Interviewer: How does an antibody grip a surface where hydrophobic side chains lie among acids, histidines and exposed backbone groups? That is the problem at this site on a bacterial pleckstrin homology domain-containing protein from Bacillaceae.

The target sequence: MLSDHSIGYIEVKREIDFYYQMQHIEMQFELQLNLGGITSARHQFDLEHVIDVSHKPFSFGGGILYLHTNQGVFPYNIQVDPTYFIHAFKSLKSKK

The starting antibody Fv: VH: QVQLVQSGAEVKKPGSSVKVSCKASGYTFELSFMNWVRQAPGQGLEYLGIIFIYSDSANYNEKFKGRVTITADKSTSTAYMELSSLRSEDTAVYYCARTYYDVYGPLNLEFVWGQGTMVTVSS VL: DVVMTQSPLSLPVTLGQPASISCRSSQSLLDKFGNTFLYWFQQRPGQSPRRLIYQASNRASGVPDRFSGSGSGTDFTLKISRVEAEDVGVYYCMQTYKLLITFGQGTKLEIK

The predicted pose of the binder on its target:
């Protein structure tokens, strides 16, 4: 049985609208975690290549979730508490 | 303008130690990796190890048998490489190198290199 | 450790002629998603290394199109279609599949 875990993240795009006003448009995406690895909208990481997952909380909740990989540190702007996702990651890493 | 500035050249006697510093600027120091690579005169590149600055966790080339220690000071944005029990074959230019990538682009590990630190081991 | 083996180690080339450098890894550098963790670097005399090719076949920004990379799994090739005087230097393949980065021995390219 494969257990998939996910956590939502956003990307914010700055655009100038019809009235020449700066707008911030939020786009919603997910990180998916399973035994095969971690997949984002832009990248796919073999679980072996994700060394650690860490969280820098914001004072208003959420924060930045970092994937520490053999190809660098990848930031994801999350809106929810990532504790379950991080725990799931560490559990899957311990089974390899 | 990411910049890595290394400490100056050193002349050391066999059996002593050297500690090379690498001061970083222009990026968030603790959210990156710092690599150390050396190059003996007329020779190829040899990897010493890496530090994950956020977790203060280092990984080393086993060839050096515990003679190398890599550390970082987050408060000064400075990474260090210390090599002990120096031998004449440790004469080399020592480089720090920061790895980074464009989060919106393909997986494309980029390197920013320090200027290098010449370490000469002679009696 | 992943052992990277280059050949030739010395490569004298006539100006304007092609050059080819081989690199072989002791294990596959390909992950399950099709990423290949193989890089080529150029080091001109007295300079820090410069990245030429990432992910085995992609030219880095600012690298002339006479440079190309190819290969899969364990066998890789760097080609220069027409060697110019500025291409003199040492060329390294490098793997990042494992956290412990390893380099090939280097190939010294010289104009004969």
């Amino acid at each position: 049985m494969l257990s998939d875990h996910s956590i939502g993240y956003i990307e914010v795009k700055r655009e100038i609208d019809f009235y020449y006003q700066m707008q911030h448009i939020e786009m919603q995406f997910e990180l998916q975690l399973n035994l095969g690895g971690i997949t984002s909208a832009r990248h796919q990481f073999d679980l072996e290549h994700v060394i650690d997952v860490s969280h820098k909380p914001f004072s208003f909740g959420g924060g930045i979730l970092y994937l520490h990989t053999n190809q660098g540190v990848f930031p994801y702007n999350i809106q929810v508490d990532p504790t379950y996702f991080i725990h799931a990651f560490k559990s899957l890493k311990s089974k390899k | 303008q990411v910049q890595l500035v290394q400490s100056g050249a050193e002349v050391k006697k066999p059996g002593s130690s050297v500690k090379v510093s690498c001061k970083a600027s222009g990026y968030t120091f603790e959210l990156s990796f710092m690599n150390w690579v050396r190059q003996a005169p007329g020779q190829g590149l040899e990897y010493l190890g890496i530090i994950f600055i956020y977790s203060d966790s280092a990984n080393y080339n086993e060839k050096f048998k515990g003679r190398v220690t890599i550390t970082a000071d987050k408060s000064t944005s400075t990474a260090y490489m210390e090599l002990s029990s120096l031998r004449s074959e440790d004469t080399a230019v020592y480089y720090c190198a920061r790895t980074y990538y464009d989060v919106y682009g393909p997986l494309n590990l980029e390197f920013v290199w320090g200027q290098g630190t010449m370490v000469t081991v002679s009696s | 450790d992943v052992v990277m083996t280059q050949s030739p180690l010395s490569l004298p080339v006539t100006l304007g002629q092609p050059a080819s450098i081989s690199c072989r890894s002791s294990q596959s550098l390909l992950d399950k998603f099709g990423n290949t963790f193989l890089y080529w670097f150029q080091q001109r005399p007295g300079q820090s290394p410069r990245r030429l090719i990432y992910q085995a076949s992609n030219r880095a920004s600012g690298v002339p199109d006479r440079f190309s990379g190819s290969g899969s799994g364990t066998d890789f090739t760097l080609k220069i279609s027409r060697v110019e005087a500025e291409d003199v230097g040492v060329y390294y393949c490098m793997q990042t599949y494992k956290l412990l980065i390893t380099f090939g021995q280097g190939t010294k390219l010289e104009i004969k």

Designer: It has to cover the greasy patches while finding partners for the polar groups it buries. Every structure and outcome here is computed, with no experimental support. Numbering runs sequentially along each chain, not by an antibody scheme.

Interviewer: With the start as our working design, what comes of histidine in place of heavy-chain Phe33 and proline in place of light-chain Phe33?

Designer: The predicted effect is negative. The heavy-chain ring originally rests on target His68, Thr69 and Val73, and the light-chain ring on target Gln44, Phe45 and Asp46. The variant cannot be placed reliably, so lost packing is only an inference.

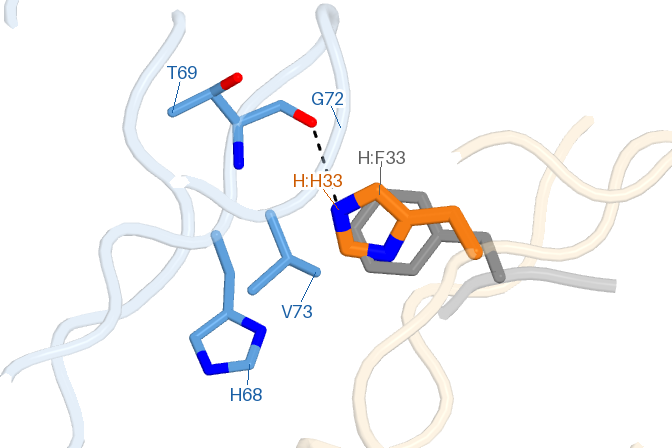
Histidine in place of heavy-chain Phe33, with the old side chain gray, the new one orange, and target His68, Thr69 and Val73 blue. Only one of the repeated predictions is pictured each time, with dashes for its possible hydrogen bonds; only those that persist from model to model count as bonds in the text.

Interviewer: What about asparagine in place of light-chain Lys32 and glycine in place of light-chain Asn35?

Designer: The predicted effect is neutral, so neither is kept. The new asparagine hydrogen-bonds to target Asp46, but light-chain Asp31 also approaches that acid, and repulsion may offset the gain. Glycine gives up only a faint contact with target Gln44.

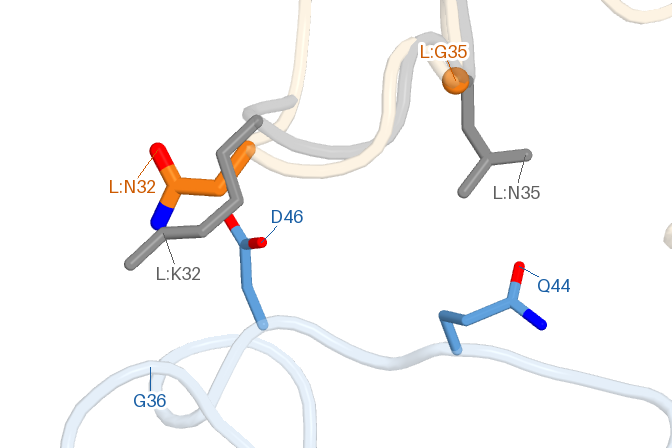
Asparagine and glycine at light-chain 32 and 35, with target Gly36, Gln44 and Asp46.

Interviewer: And leucine in place of light-chain Phe33, with asparagine in place of light-chain Lys98?

Designer: Their predicted effect is negative. They remove the ring lying against target Phe45 and a salt bridge to target Glu48. Either loss could matter, and the new contacts are uncertain.

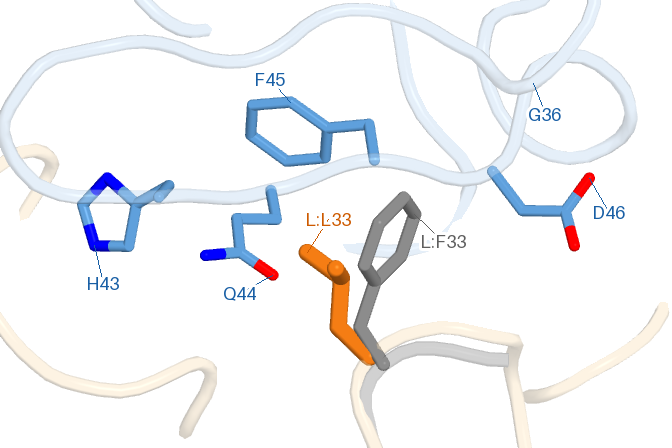
Leucine at light-chain 33, overlaid on the earlier pose, with target Gln44, Phe45 and Asp46.

Interviewer: How about tryptophan in place of heavy-chain Phe33 and proline in place of light-chain Thr96?

Designer: The prediction is negative, with no dependable geometry. The threonine hydrogen-bonds to target Asn70 through its backbone, and also to target Gln71. Proline may disrupt that arrangement, or tryptophan may crowd target Val73.

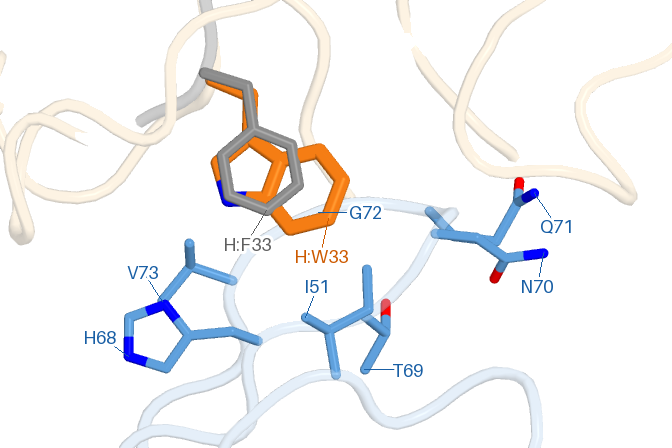
Tryptophan at heavy-chain 33, with target His68, Thr69 and Val73.

Interviewer: Isoleucine in place of heavy-chain Leu31 and proline in place of light-chain Tyr97?

Designer: This pair has a negative predicted effect. The leucine contacts target Tyr66, while the tyrosine's backbone bonds to target His49 and Asn70. Proline could distort that loop, though the model is too uncertain to show it.

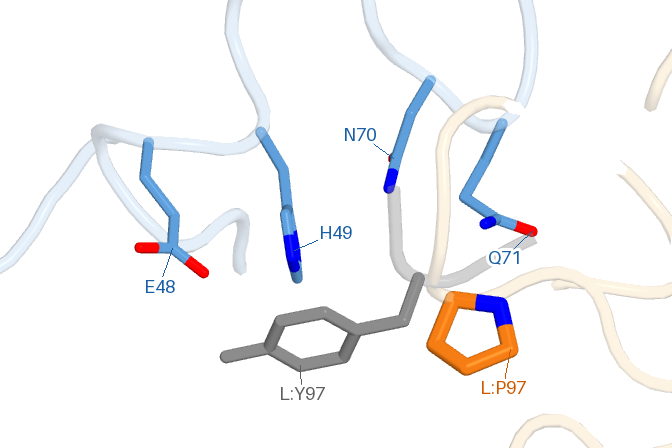
Proline at light-chain 97, with target Glu48, His49 and Asn70.

Interviewer: What follows from glutamine in place of heavy-chain Tyr104 and tyrosine in place of light-chain Lys32?

Designer: Essentially no predicted change, and the working design stays. Glutamine trades packing against target Arg42 for a hydrogen bond. Tyrosine settles against target Gly36 and Asp46, but light-chain Asp31 again nears that acid, perhaps cancelling the benefit.

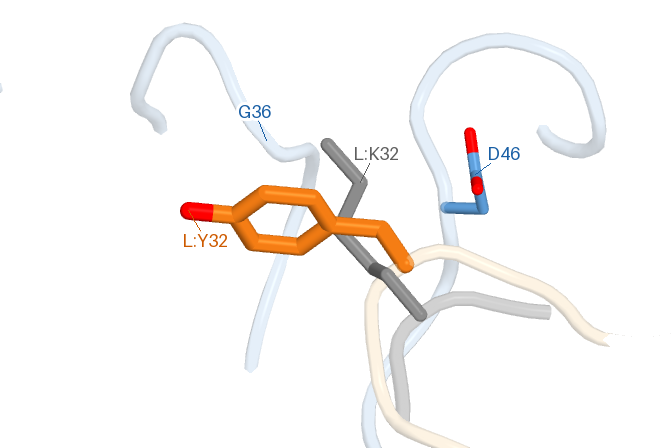
Tyrosine at light-chain 32, with target Gly36 and Asp46.

Interviewer: And arginine in place of both heavy-chain Gly105 and light-chain Lys98?

Designer: The effect is predicted to be negative. The glycine's backbone bonds to target His43, and the lysine pairs with target Glu48. Arginine could in principle do both jobs, so the old contacts leave this unexplained, and the new ones are unresolved.

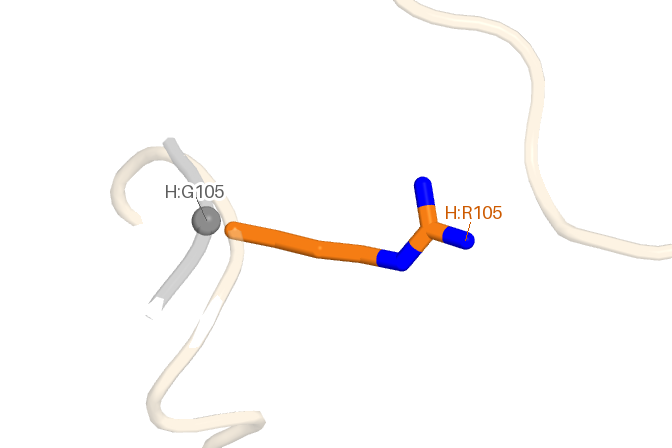
Arginine at heavy-chain 105, with no target residue near enough to draw.

Interviewer: Glutamate in place of heavy-chain Tyr104, with threonine in place of heavy-chain Pro106?

Designer: That comes out negative in the prediction. The tyrosine leans on target Arg42, and the proline grazes target His43. Glutamate might seem a natural partner for arginine, but no trustworthy structure supports that pairing, and losing proline may loosen the loop.

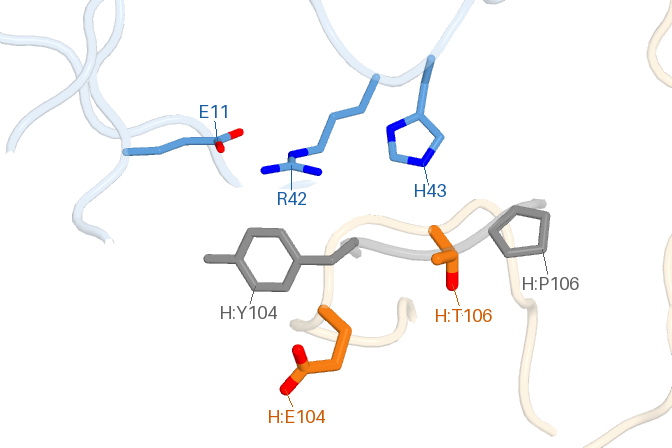
Glutamate and threonine at heavy-chain 104 and 106, with target Glu11, Arg42 and His43.

Interviewer: What of aspartate in place of heavy-chain Tyr54 and histidine in place of light-chain Tyr97?

Designer: The predicted effect is negative. The first tyrosine covers target Ser54 and His68, the second target His49. The variant's placement is unclear, but an added acid near target Asp52 could be unfavorable.

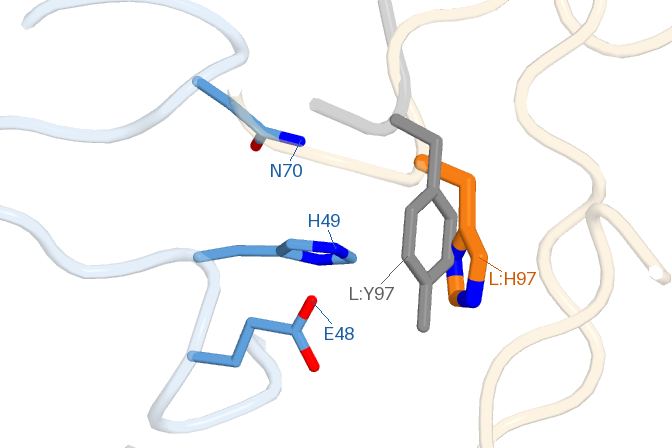
Histidine at light-chain 97, with target Glu48, His49 and Asn70.

Interviewer: Leucine in place of light-chain Phe37 and glutamine in place of light-chain Thr96?

Designer: Together they give a negative predicted effect. Both original residues meet target Gln71, one by packing and one by hydrogen bonding. Reshaping its surroundings may spoil the fit, although no reliable pose confirms this.

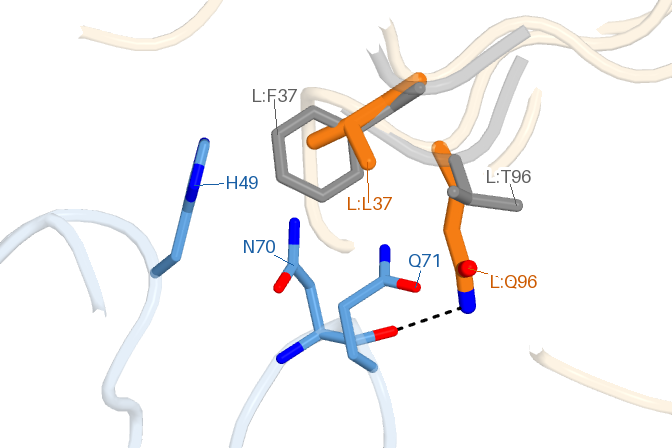
Leucine and glutamine at light-chain 37 and 96, with target His49, Asn70 and Gln71.

Interviewer: And tryptophan in place of heavy-chain Tyr101, with glutamate in place of light-chain Phe37?

Designer: The predicted effect is strongly negative. The tyrosine bonds to the backbone of target Val73 and Phe74, and the phenylalanine covers target His49 and Gln71. With the new arrangement undetermined, excess bulk and a buried charge are both plausible causes.

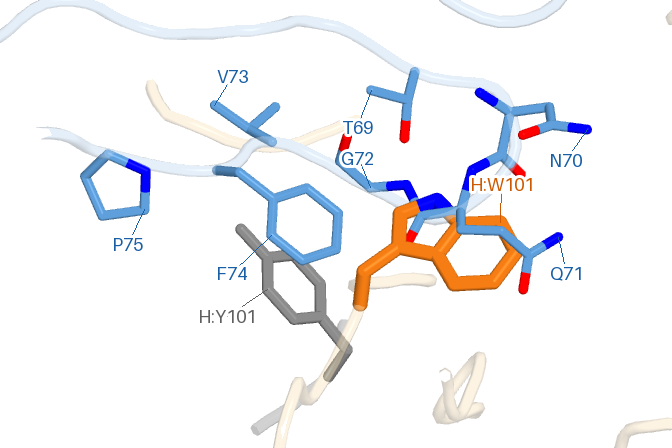
Tryptophan at heavy-chain 101, overlaid on the earlier pose, with target Gly72, Val73 and Phe74.

Interviewer: How about leucine in place of heavy-chain Tyr54 and isoleucine in place of heavy-chain Ser55?

Designer: The predicted effect is strongly positive, and both enter the working design. Leucine keeps contact with target His68 and exchanges target Ser54 for Tyr66. Isoleucine reaches target Asp52 and His68, where serine has no lasting contact. Together they probably cover this strand surface more snugly.

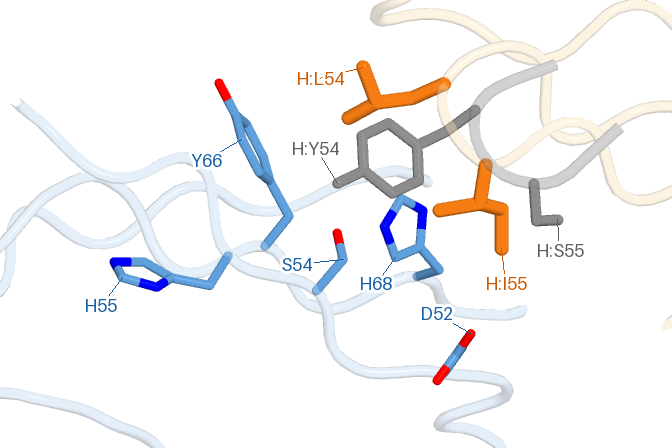
Leucine and isoleucine at heavy-chain 54 and 55, with target Asp52, Tyr66 and His68.

Interviewer: From there, threonine in place of heavy-chain Ile55 and tyrosine in place of light-chain Lys32?

Designer: A large negative effect is predicted, without a credible pose. At stake are isoleucine's packing against target Asp52 and His68 and lysine's bond, in this background, to target Gly36. The same tyrosine is tolerated in an earlier trial, which suggests, without proving, that threonine is the problem.

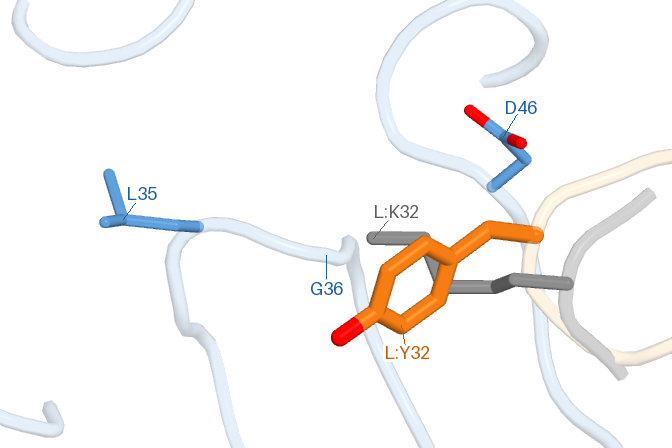
Tyrosine at light-chain 32, with target Leu35, Gly36 and Asp46.

Interviewer: Lysine in place of heavy-chain Leu31 and asparagine in place of light-chain Asp31?

Designer: The prediction is strongly negative. Yet lysine still lies against target Tyr66, and asparagine, like aspartate, only brushes target Asp46 and His49. The contacts do not explain the drop, though partly burying lysine's charge could be costly.

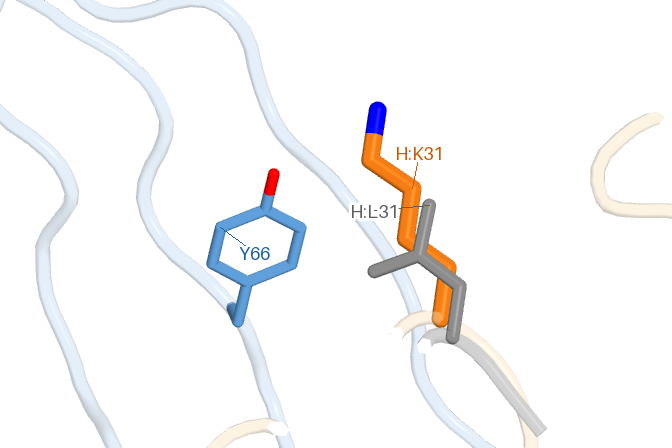
Lysine at heavy-chain 31, with target Tyr66.

Interviewer: What about tyrosine in place of heavy-chain Phe33 and serine in place of light-chain Lys32?

Designer: Their predicted effect is positive, and both carry forward. Tyrosine keeps the packing against target Gly72 and Val73 and adds hydrogen bonds to the backbone of target Thr69 and Gly72. Serine bonds to target Asp46, whereas lysine engages target Gly36. These gains apparently outweigh lost contacts at heavy-chain 103 to 105, but neither mutation can be credited alone.

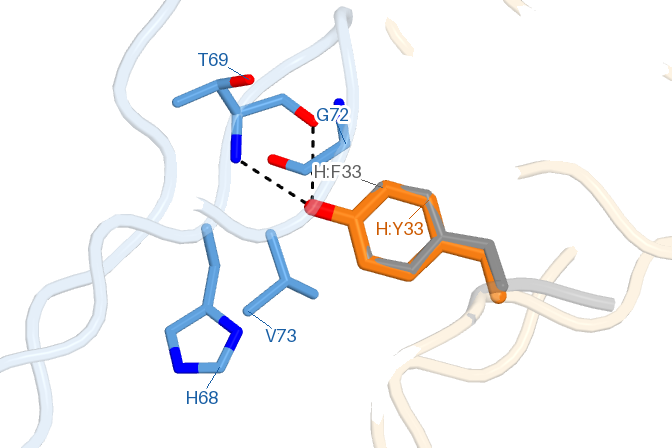
Tyrosine at heavy-chain 33, with target Thr69, Gly72 and Val73.

Interviewer: And leucine in place of heavy-chain Phe52, with asparagine in place of heavy-chain Tyr101?

Designer: This trial has a positive predicted effect, so the working design takes both. Leucine holds target Ile51 while releasing His68. Asparagine leaves target His43, stays against target Phe74 and bonds to the backbone of target Gln71. Heavy-chain 103 to 105 regain their contacts, perhaps because smaller side chains let the loop settle, although light-chain Lys98 loses its salt bridge.

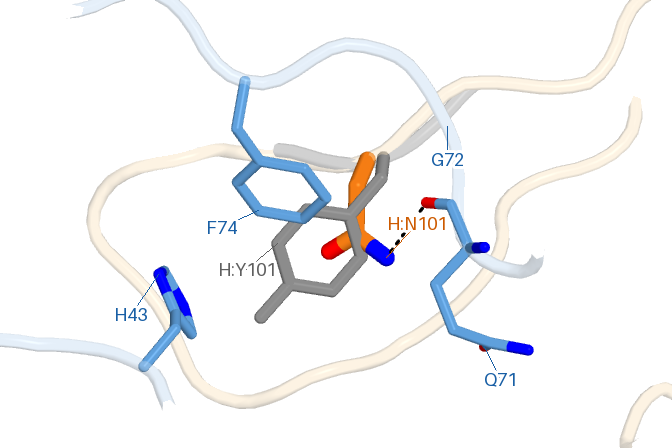
Asparagine at heavy-chain 101, with target His43, Gln71 and Phe74.

Interviewer: Glycine in place of both light-chain Asp31 and light-chain Lys98?

Designer: The predicted effect is neutral, and neither is adopted. A like charge beside target Asp46 disappears, and the lysine is only skimming target Glu48 and Asn70. Neither side chain seems decisive in this background.

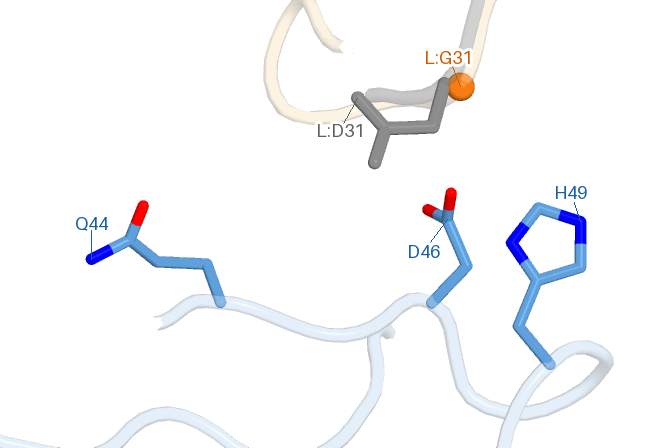
Glycine at light-chain 31, with target Gln44, Asp46 and His49.

Interviewer: Methionine in place of heavy-chain Gly105 and leucine in place of light-chain Lys98?

Designer: The prediction hardly moves, so the working design stands. Methionine preserves the backbone bond to target His43, which apparently does not require glycine. Leucine just grazes target Asn70, and light-chain Tyr39 loses its bond to target Gln71.

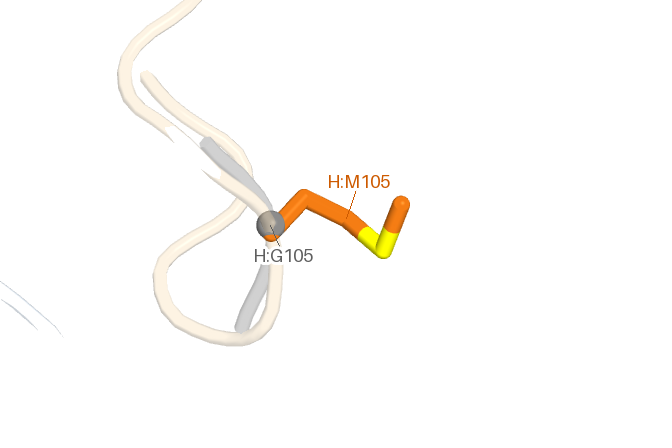
Methionine at heavy-chain 105, with no target residue near enough to draw.

Interviewer: Which design ranks best overall?

Designer: The one carrying heavy-chain Tyr33, Leu52, Leu54, Ile55 and Asn101 with light-chain Ser32. Its interface is confidently modelled, and the predicted effect relative to the start is strongly positive.

Its sequence: VH: QVQLVQSGAEVKKPGSSVKVSCKASGYTFELSYMNWVRQAPGQGLEYLGIILILIDSANYNEKFKGRVTITADKSTSTAYMELSSLRSEDTAVYYCARTYNDVYGPLNLEFVWGQGTMVTVSS VL: DVVMTQSPLSLPVTLGQPASISCRSSQSLLDSFGNTFLYWFQQRPGQSPRRLIYQASNRASGVPDRFSGSGSGTDFTLKISRVEAEDVGVYYCMQTYKLLITFGQGTKLEIK

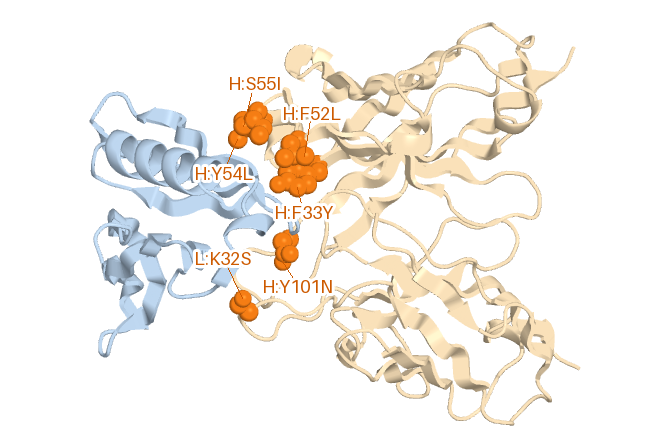
The final complex, with the target pale blue, the binder pale orange, and side chains that differ from the start as orange spheres.

Interviewer: So what does this target want from a binder?

Designer: The predictions favor aliphatic side chains at heavy-chain 31, 52, 54 and 55, covering target Ile51, Tyr66 and His68. They favor hydrogen bonds to the target's backbone from tyrosine at heavy-chain 33 and a compact asparagine at heavy-chain 101, with heavy-chain Val103 and Leu107 against target Phe74.

They also favor aromatic rings at light-chain 33, 37 and 97, a small polar partner for target Asp46 at light-chain 32, and light-chain Thr96 bonding to target Asn70 and Gln71. The salt bridge from light-chain 98 looks dispensable.

Because the mutations come in pairs, the cautions are inferences: avoid charged or polar replacements in the aliphatic patch, an acid at light-chain 37, tryptophan at heavy-chain 33 or 101, and proline at light-chain 33, 96 or 97.